The target is the ThiamineS protein from Hirschia.

Target sequence: MTTILFFGKISDVIGSQITYKFSDSSLNVGQLRSQLSTIHECPELNDLTIRVSVNDELVAETDMVKPIDTIAFLSPFSGG

Starting nanobody, numbered sequentially along the chain: QVQLQESGGGSVQAGGSLTLSCAASGYTDSIYLMGWFRQAPGKENEGVAAILLRIGWATYADSVKGRFTISRDNAKDTVYLRMNSLKPEDTAIYYCASANHFKFTADAVDYWGQGTQVTVSS

Predicted structure:
Amino acid sequence: MTTILFFGKISDVIGSQITYKFSDSSLNVGQLRSQLSTIHECPELNDLTIRVSVNDELVAETDMVKPIDTIAFLSPFSGG
Amino acid sequence: QVQLQESGGGSVQAGGSLTLSCAASGYTDSIYLMGWFRQAPGKENEGVAAILLRIGWATYADSVKGRFTISRDNAKDTVYLRMNSLKPEDTAIYYCASANHFKFTADAVDYWGQGTQVTVSS
């Protein structure tokens, strides 16, 4: 089980963190985004202005992720 | 434990600029994010800007986008809020805040500064 973190507006929809069970050893960021969007009924997550960090580095959609990685989805926080 | 020290507040005419600083001390390696909240008289705390210290990714409230810039100097454990094109509506006490986690709401902040007054006169 892997903890995935959510910052900003998206956390109002999906929460500030979730647990996720990786079922595929060849998962990239784009696939993870799509799976989380479906599983948590959160189509907002498919907005690519929501950036992703892996182990404290901003990553591309084609970069691979592993269960041991620290993964975060980064959205702007809600306006005032 | 972490201590936060703000500086740089003051009075300025509308359209002017100020830069706030917040220096962190203590167990600063534990800090995930730093940022600024503000409270105007009779209003609730609102988030202004936040920065993730390790990656430098920053975010802003809609009311300040394009006018305010948050930045970091990790060598000094300090963040800055450069405030341009100030409006009377920006008048508030500005609080530096830090969190050892990934949540930036007033009720989830781990450490607060003492606050610094910013007054923008028309």

All structures and binding outcomes here are computer predictions, not measurements.

## Round 1: W57P and F102V

The W57P/F102V variant is predicted to bind less tightly than the starting design, which remains the baseline. W57 in CDR2 lies against the target's F7, L74 and S75, while F102 in CDR3 covers its L5, F6, F7 and L74. The variant cannot be placed reliably, perhaps because it gives up so much aromatic surface at once.

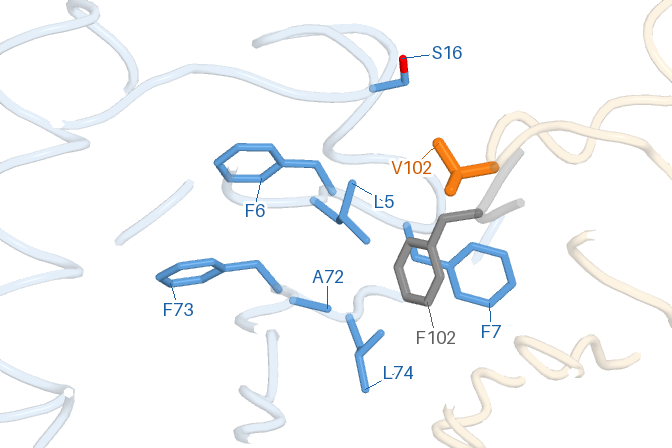
F102V near target L5, F6, F7 and L74, with the old side chain gray, the new one orange and target residues blue. In every panel, a dashed line is a polar contact in that particular model; the discussion ignores those that don't recur across predictions.

## Round 2: L52V and F102Y

Our model estimates that L52V with F102Y leaves binding about the same, so neither is kept. Shortening CDR2's L52 loses its contact with target L74. Y102 still meets target L5 and F7, but trades F6 and L74 for A72, which seems a tolerable exchange.

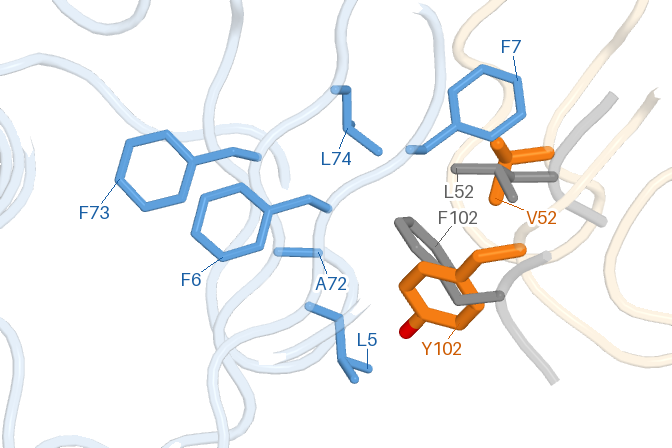
F102Y and L52V near target L5, F7, A72 and L74.

## Round 3: I55V and T105S

In silico, I55V plus T105S should raise affinity, and both join the baseline. In CDR2, I55 touches target D56 and L74, whereas the shorter valine settles against S53, D56 and L58. CDR3 position 105 has no consistent contact either way, so the valine's fit is the likelier explanation, though it is not tested alone.

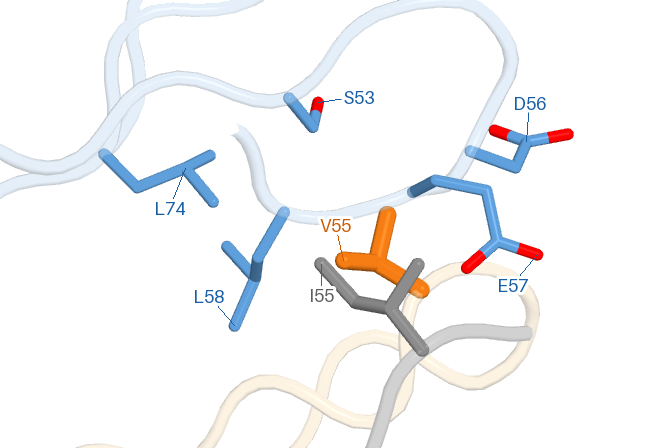
I55V near target S53, D56, L58 and L74.

## Round 4: L33G and F104R

L33G with F104R makes for a much worse predicted binder, and the baseline stands. L33 in CDR1 touches target F7, and F104 in CDR3 touches both F7 and F77. No dependable complex emerges, plausibly because glycine removes a greasy side chain while arginine brings charge to those rings.

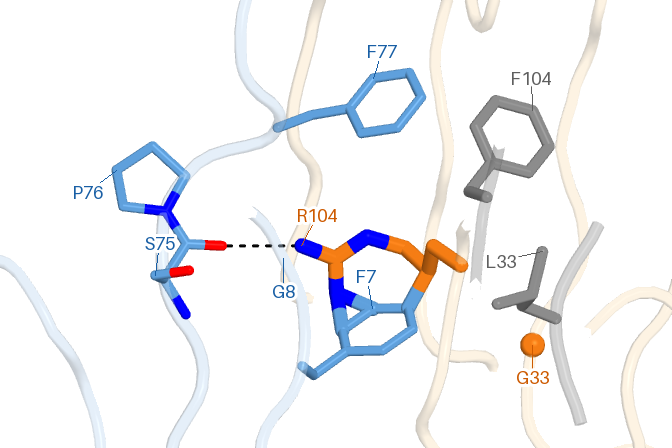
F104R and L33G near target F7 and F77.

## Round 5: A50W and F104W

For A50W with F104W, the predicted binding outlook is strongly negative, so both are dropped. The small A50 in CDR2 sits against target F77, which the binder's F104 also touches. Two tryptophans may overcrowd that spot, but the model finds no convincing arrangement to check.

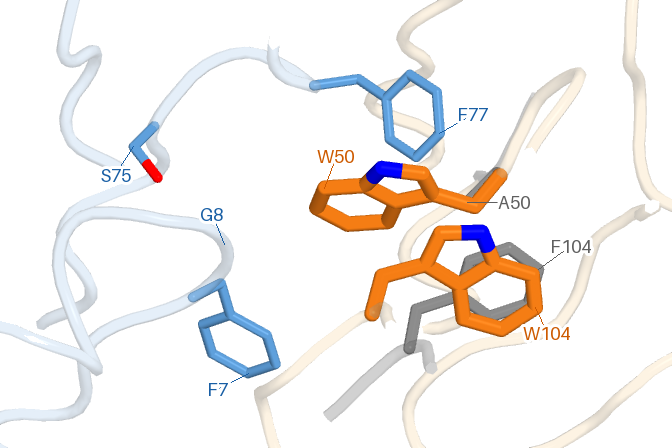
A50W and F104W near target F7 and F77.

## Round 6: L33W and L52D

For this binder, L33W plus L52D is predicted to hinder binding severely, and the baseline is unchanged. Both leucines touch target F7, and L52 also reaches L74. The variant's position is uncertain, but burying aspartate against such nonpolar residues is usually costly. The tryptophan's share is unknown.

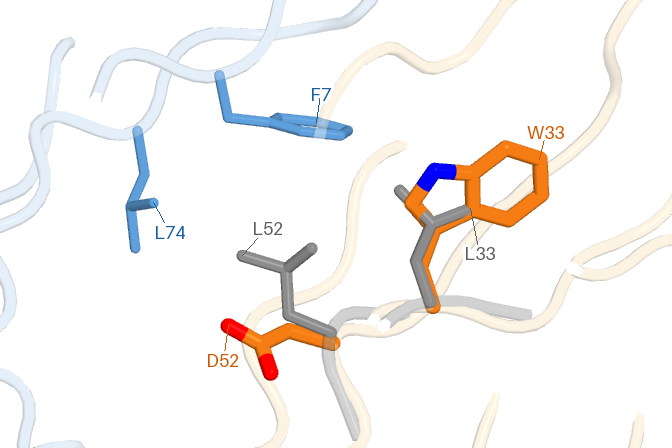
L52D and L33W near target F7 and L74, with the variant overlaid on the earlier design's pose.

## Round 7: R54Y, T59V and F102M

The R54Y/T59V/F102M variant should bind far less tightly than the baseline, according to the model, and is discarded. In CDR2, R54 forms a salt bridge with target D56, and T59 touches target F7 and F77. F102 covers the patch around target L5 and L74. Tyrosine cannot replace the charge pairing, but with no reliable structure, any of these mutations could be responsible.

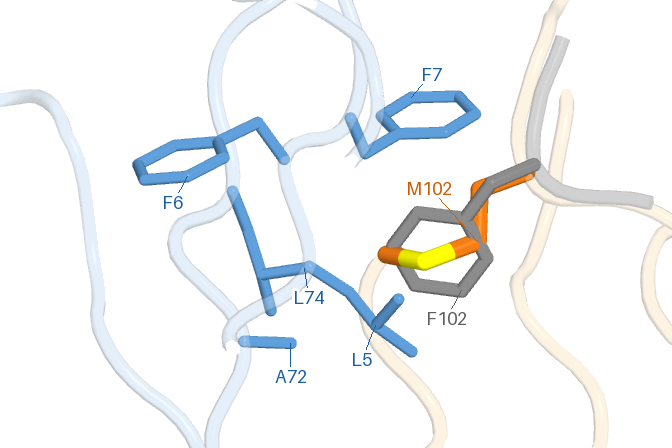
F102M near target L5, F6, F7, A72 and L74, with the variant overlaid on the earlier design's pose.

## Round 8: L52N and F102E

Our model estimates that L52N with F102E sharply diminishes binding, so neither is retained. Both original side chains lie against target F7 and L74. An amide and a carboxylate would probably shed water there without adequate compensation, and no clear binding mode survives.

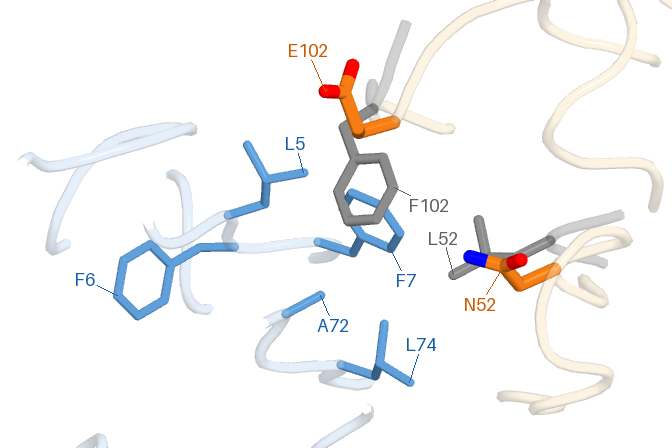
F102E and L52N near target L5, F7 and L74.

## Round 9: L52V and F102T

In silico, L52V with F102T should increase affinity, and this becomes the baseline. V52 keeps the leucine's contacts with target F7 and L74. T102 gives up target L5, A72 and L74 but stays against F6 and F7. It also hydrogen bonds to the target's F6 backbone and S16, and makes a backbone-to-backbone hydrogen bond with G8.

The surroundings shift too. The binder's W57, T59 and F104 leave target F7 as Y32 arrives there, W57 gains target P76, and K103 reaches target S11. L52V was part of a neutral pair in round 2, which points toward threonine's hydrogen bonds, although the baseline has changed since.

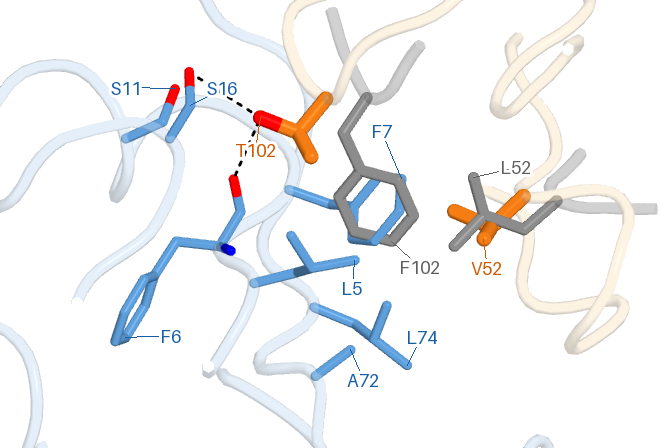
F102T and L52V near target F6, F7, S16 and L74.

## Round 10: Y32W and T59V

Y32W with T59V makes for a worse computed binder, and both are set aside. W32 in CDR1 keeps the tyrosine's contact with target F7 and adds L5, while V59 touches target P76 and F77 just as threonine does. These contacts do not explain the decline.

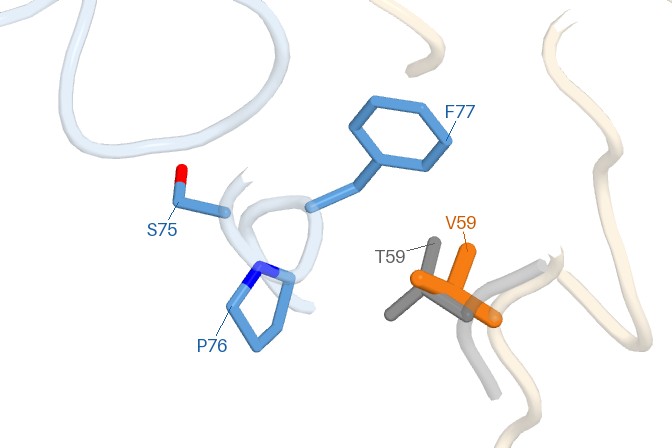
T59V near target P76 and F77.

## Round 11: Y32L and N100E

The predicted binding outlook for Y32L with N100E is positive, and both are carried forward. Leucine takes over the tyrosine's contact with target F7, so a ring appears unnecessary here. CDR3 position 100 holds no lasting contact before or after, and the binder's K103 leaves target S11. The source of the gain is unclear.

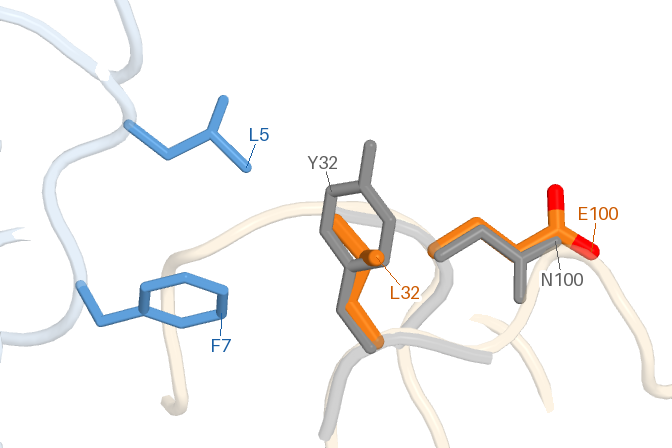
Y32L and N100E, with target L5 and F7.

## Round 12: T102W and K103Y

T102W plus K103Y is expected to hinder binding badly, so the baseline holds. In that baseline, T102 hydrogen bonds with target F6, G8 and S16, and its CDR3 neighbor K103 forms a salt bridge with target D12. The aromatic replacements remove threonine's hydroxyl and lysine's charge together, which may be why no trustworthy complex forms.

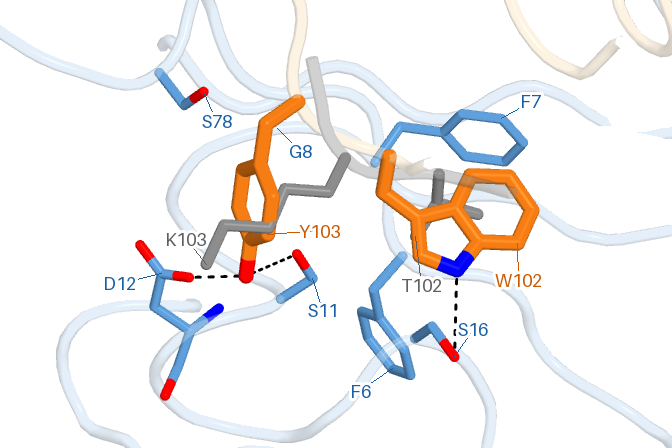
T102W and K103Y near target F6, G8, D12 and S16.

## Round 13: V55Q, T102E and K103R

The V55Q/T102E/K103R variant is predicted to bind much more weakly than the baseline and is not kept. Glutamine replaces a compact contact with target S53, D56 and L58, and glutamate lacks threonine's hydroxyl donor near the target's F6 backbone. Arginine could still pair with target D12, but the structure is too uncertain to say.

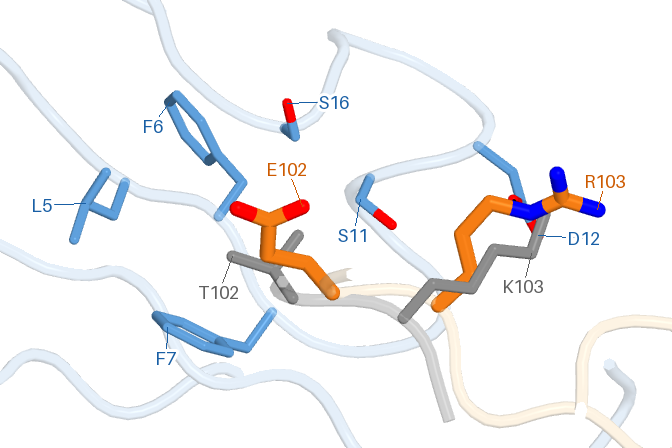
T102E and K103R near target F6, D12 and S16.

## Round 14: L32H and L33F

Our model estimates that L32H with L33F reduces binding, leaving the baseline in place. Both leucines touch target F7. H32 keeps that contact and F33 loses it, while the binder's F104 gains target F7 and G8. Histidine may be a poorer partner for the ring than leucine, though the pair cannot be separated.

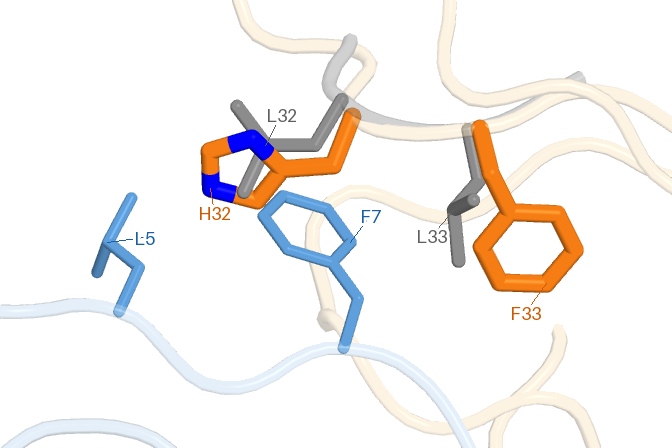
L32H and L33F near target L5 and F7.

## Round 15: L32I and L33R

In silico, L32I with L33R should lower affinity greatly, and neither is adopted. Both positions border target F7, and the variant has no well-defined placement. Isoleucine is a conservative swap, so arginine's charge beside the ring is the more natural suspect.

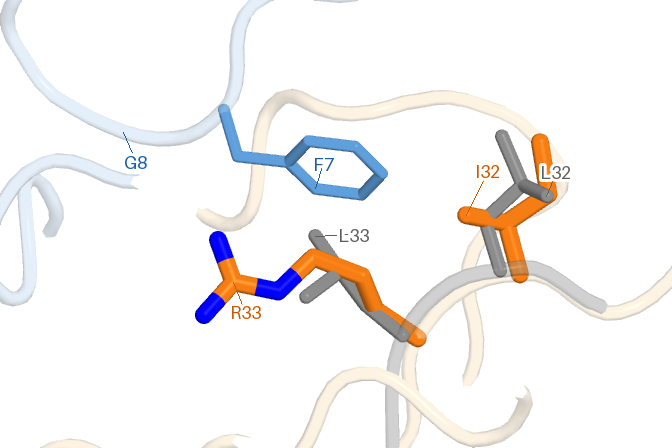
L33R and L32I near target F7 and G8.

## Round 16: L33Y, A50T and T59S

L33Y, A50T and T59S together make for a better predicted binder and form the new baseline. Y33 loses the leucine's contact with target F7, but the binder's F104 gains F7, G8 and P76. T50 stays against target F77. S59 keeps target P76 and F77 and hydrogen bonds to the F77 backbone, restoring a bond that T59 makes in the starting design. That bond and the broader F104 contact may both contribute.

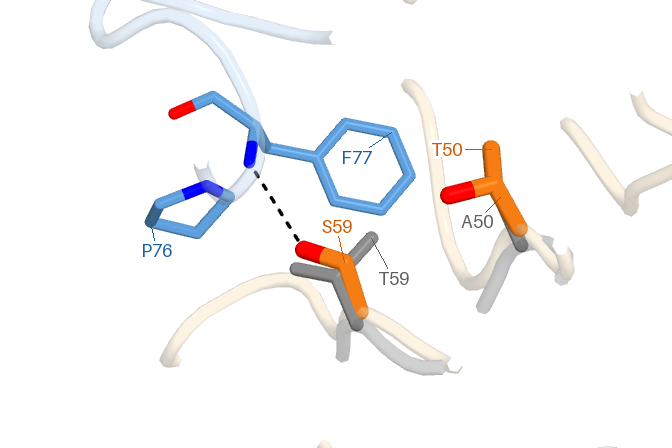
T59S and A50T near target P76 and F77.

## Round 17: R54K and T102Q

The computed binding outlook for R54K with T102Q is very poor, so both are dropped. K54 still touches target D56 but loses the salt bridge, despite its positive charge. Q102 hydrogen bonds to the backbones of target F6, G8 and S16 and stays against F7, though it no longer nestles against F6.

Elsewhere, the binder's W57 gains target R51, K103 presses against target D12, and F104 loses target P76. The missing salt bridge is a plausible main cost.

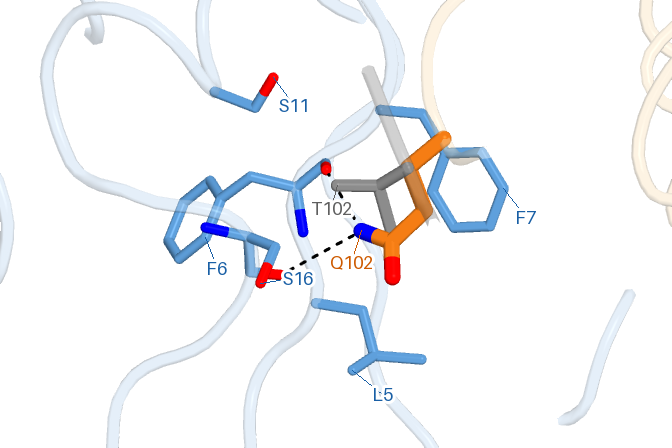
T102Q near target F6, F7 and S16.

## Round 18: L32Q and R54L

L32Q plus R54L is predicted to hinder binding heavily, and the baseline stays. Q32 still touches target F7, though with a more polar group. L54 touches target D56 without a salt bridge, and the binder's F104 again loses target P76. Every replacement of R54 accompanies a large predicted loss, which suggests that arginine matters, although it is never changed alone.

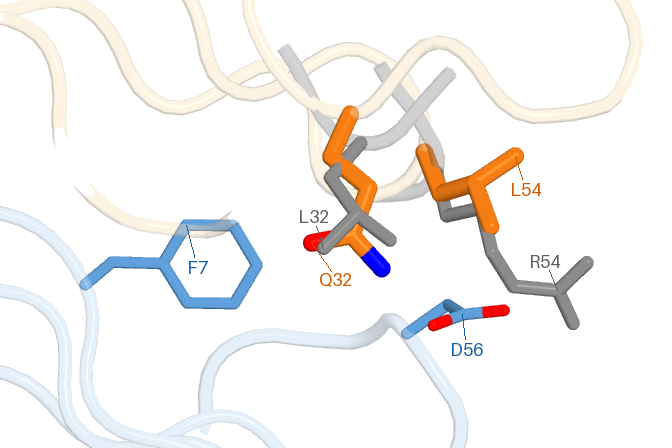
R54L and L32Q near target D56 and F7.

## Round 19: T50A and W57F

The T50A/W57F variant should bind about as well as the baseline in the model, and is not adopted. A50 keeps target F77, while F57 holds target L74 and S75 and trades L58 and P76 for R51. The binder's Y33 gains target F7 and a hydrogen bond to the G8 backbone, as F104 loses F7, G8 and P76. These exchanges seem to cancel out.

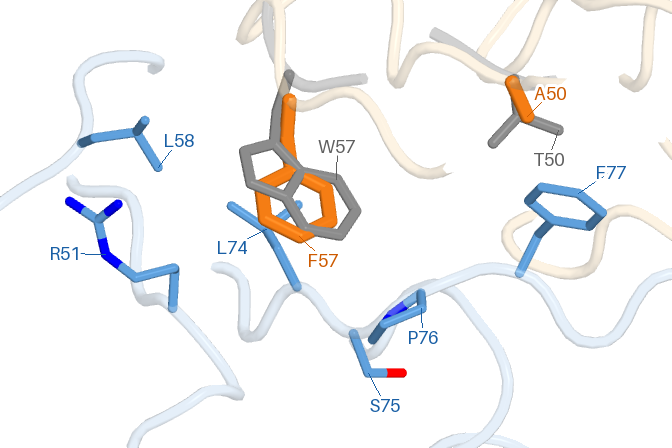
W57F and T50A near target R51, L74, S75 and F77.

## What the target wants

The best design is the one from round 16, carrying Y32L, L33Y, A50T, L52V, I55V, T59S, N100E, F102T and T105S. It has a confidently modelled interface and is predicted to bind far better than the start.

Final sequence: QVQLQESGGGSVQAGGSLTLSCAASGYTDSILYMGWFRQAPGKENEGVATIVLRVGWASYADSVKGRFTISRDNAKDTVYLRMNSLKPEDTAIYYCASAEHTKFSADAVDYWGQGTQVTVSS

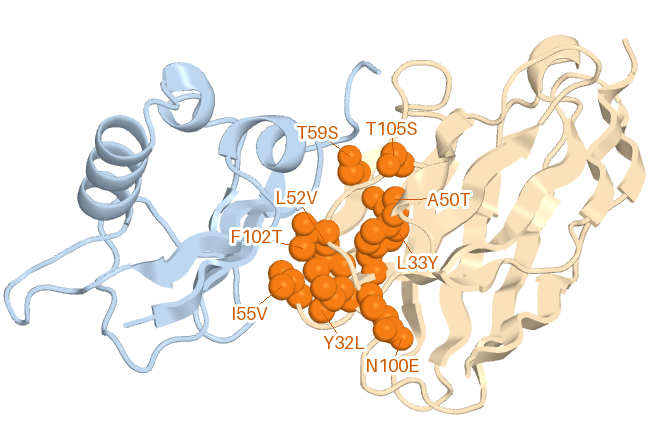
The final complex, with the target pale blue, the binder pale orange and side chains that differ from the start as orange spheres.

The predictions favor nonpolar cover for the target's F7, L74, P76 and F77. On the binder, that means leucine at 32, valine at 52, phenylalanine at 104 and an aromatic ring at 57, with small alanine or threonine at 50. Valine at 55 suits the patch around target S53 and L58.

They also favor well-placed polar partners: R54 for target D56, K103 for target D12, serine at 59 for the target's F77 backbone, and threonine at 102 for its F6, G8 and S16.

The changes to avoid, mostly judged in combination, are replacing R54, putting charge at 33, 52, 102 or 104, introducing amides at 32, 52 or 55, crowding 50 and 104 with tryptophans, and placing proline at 57 or valine at 59.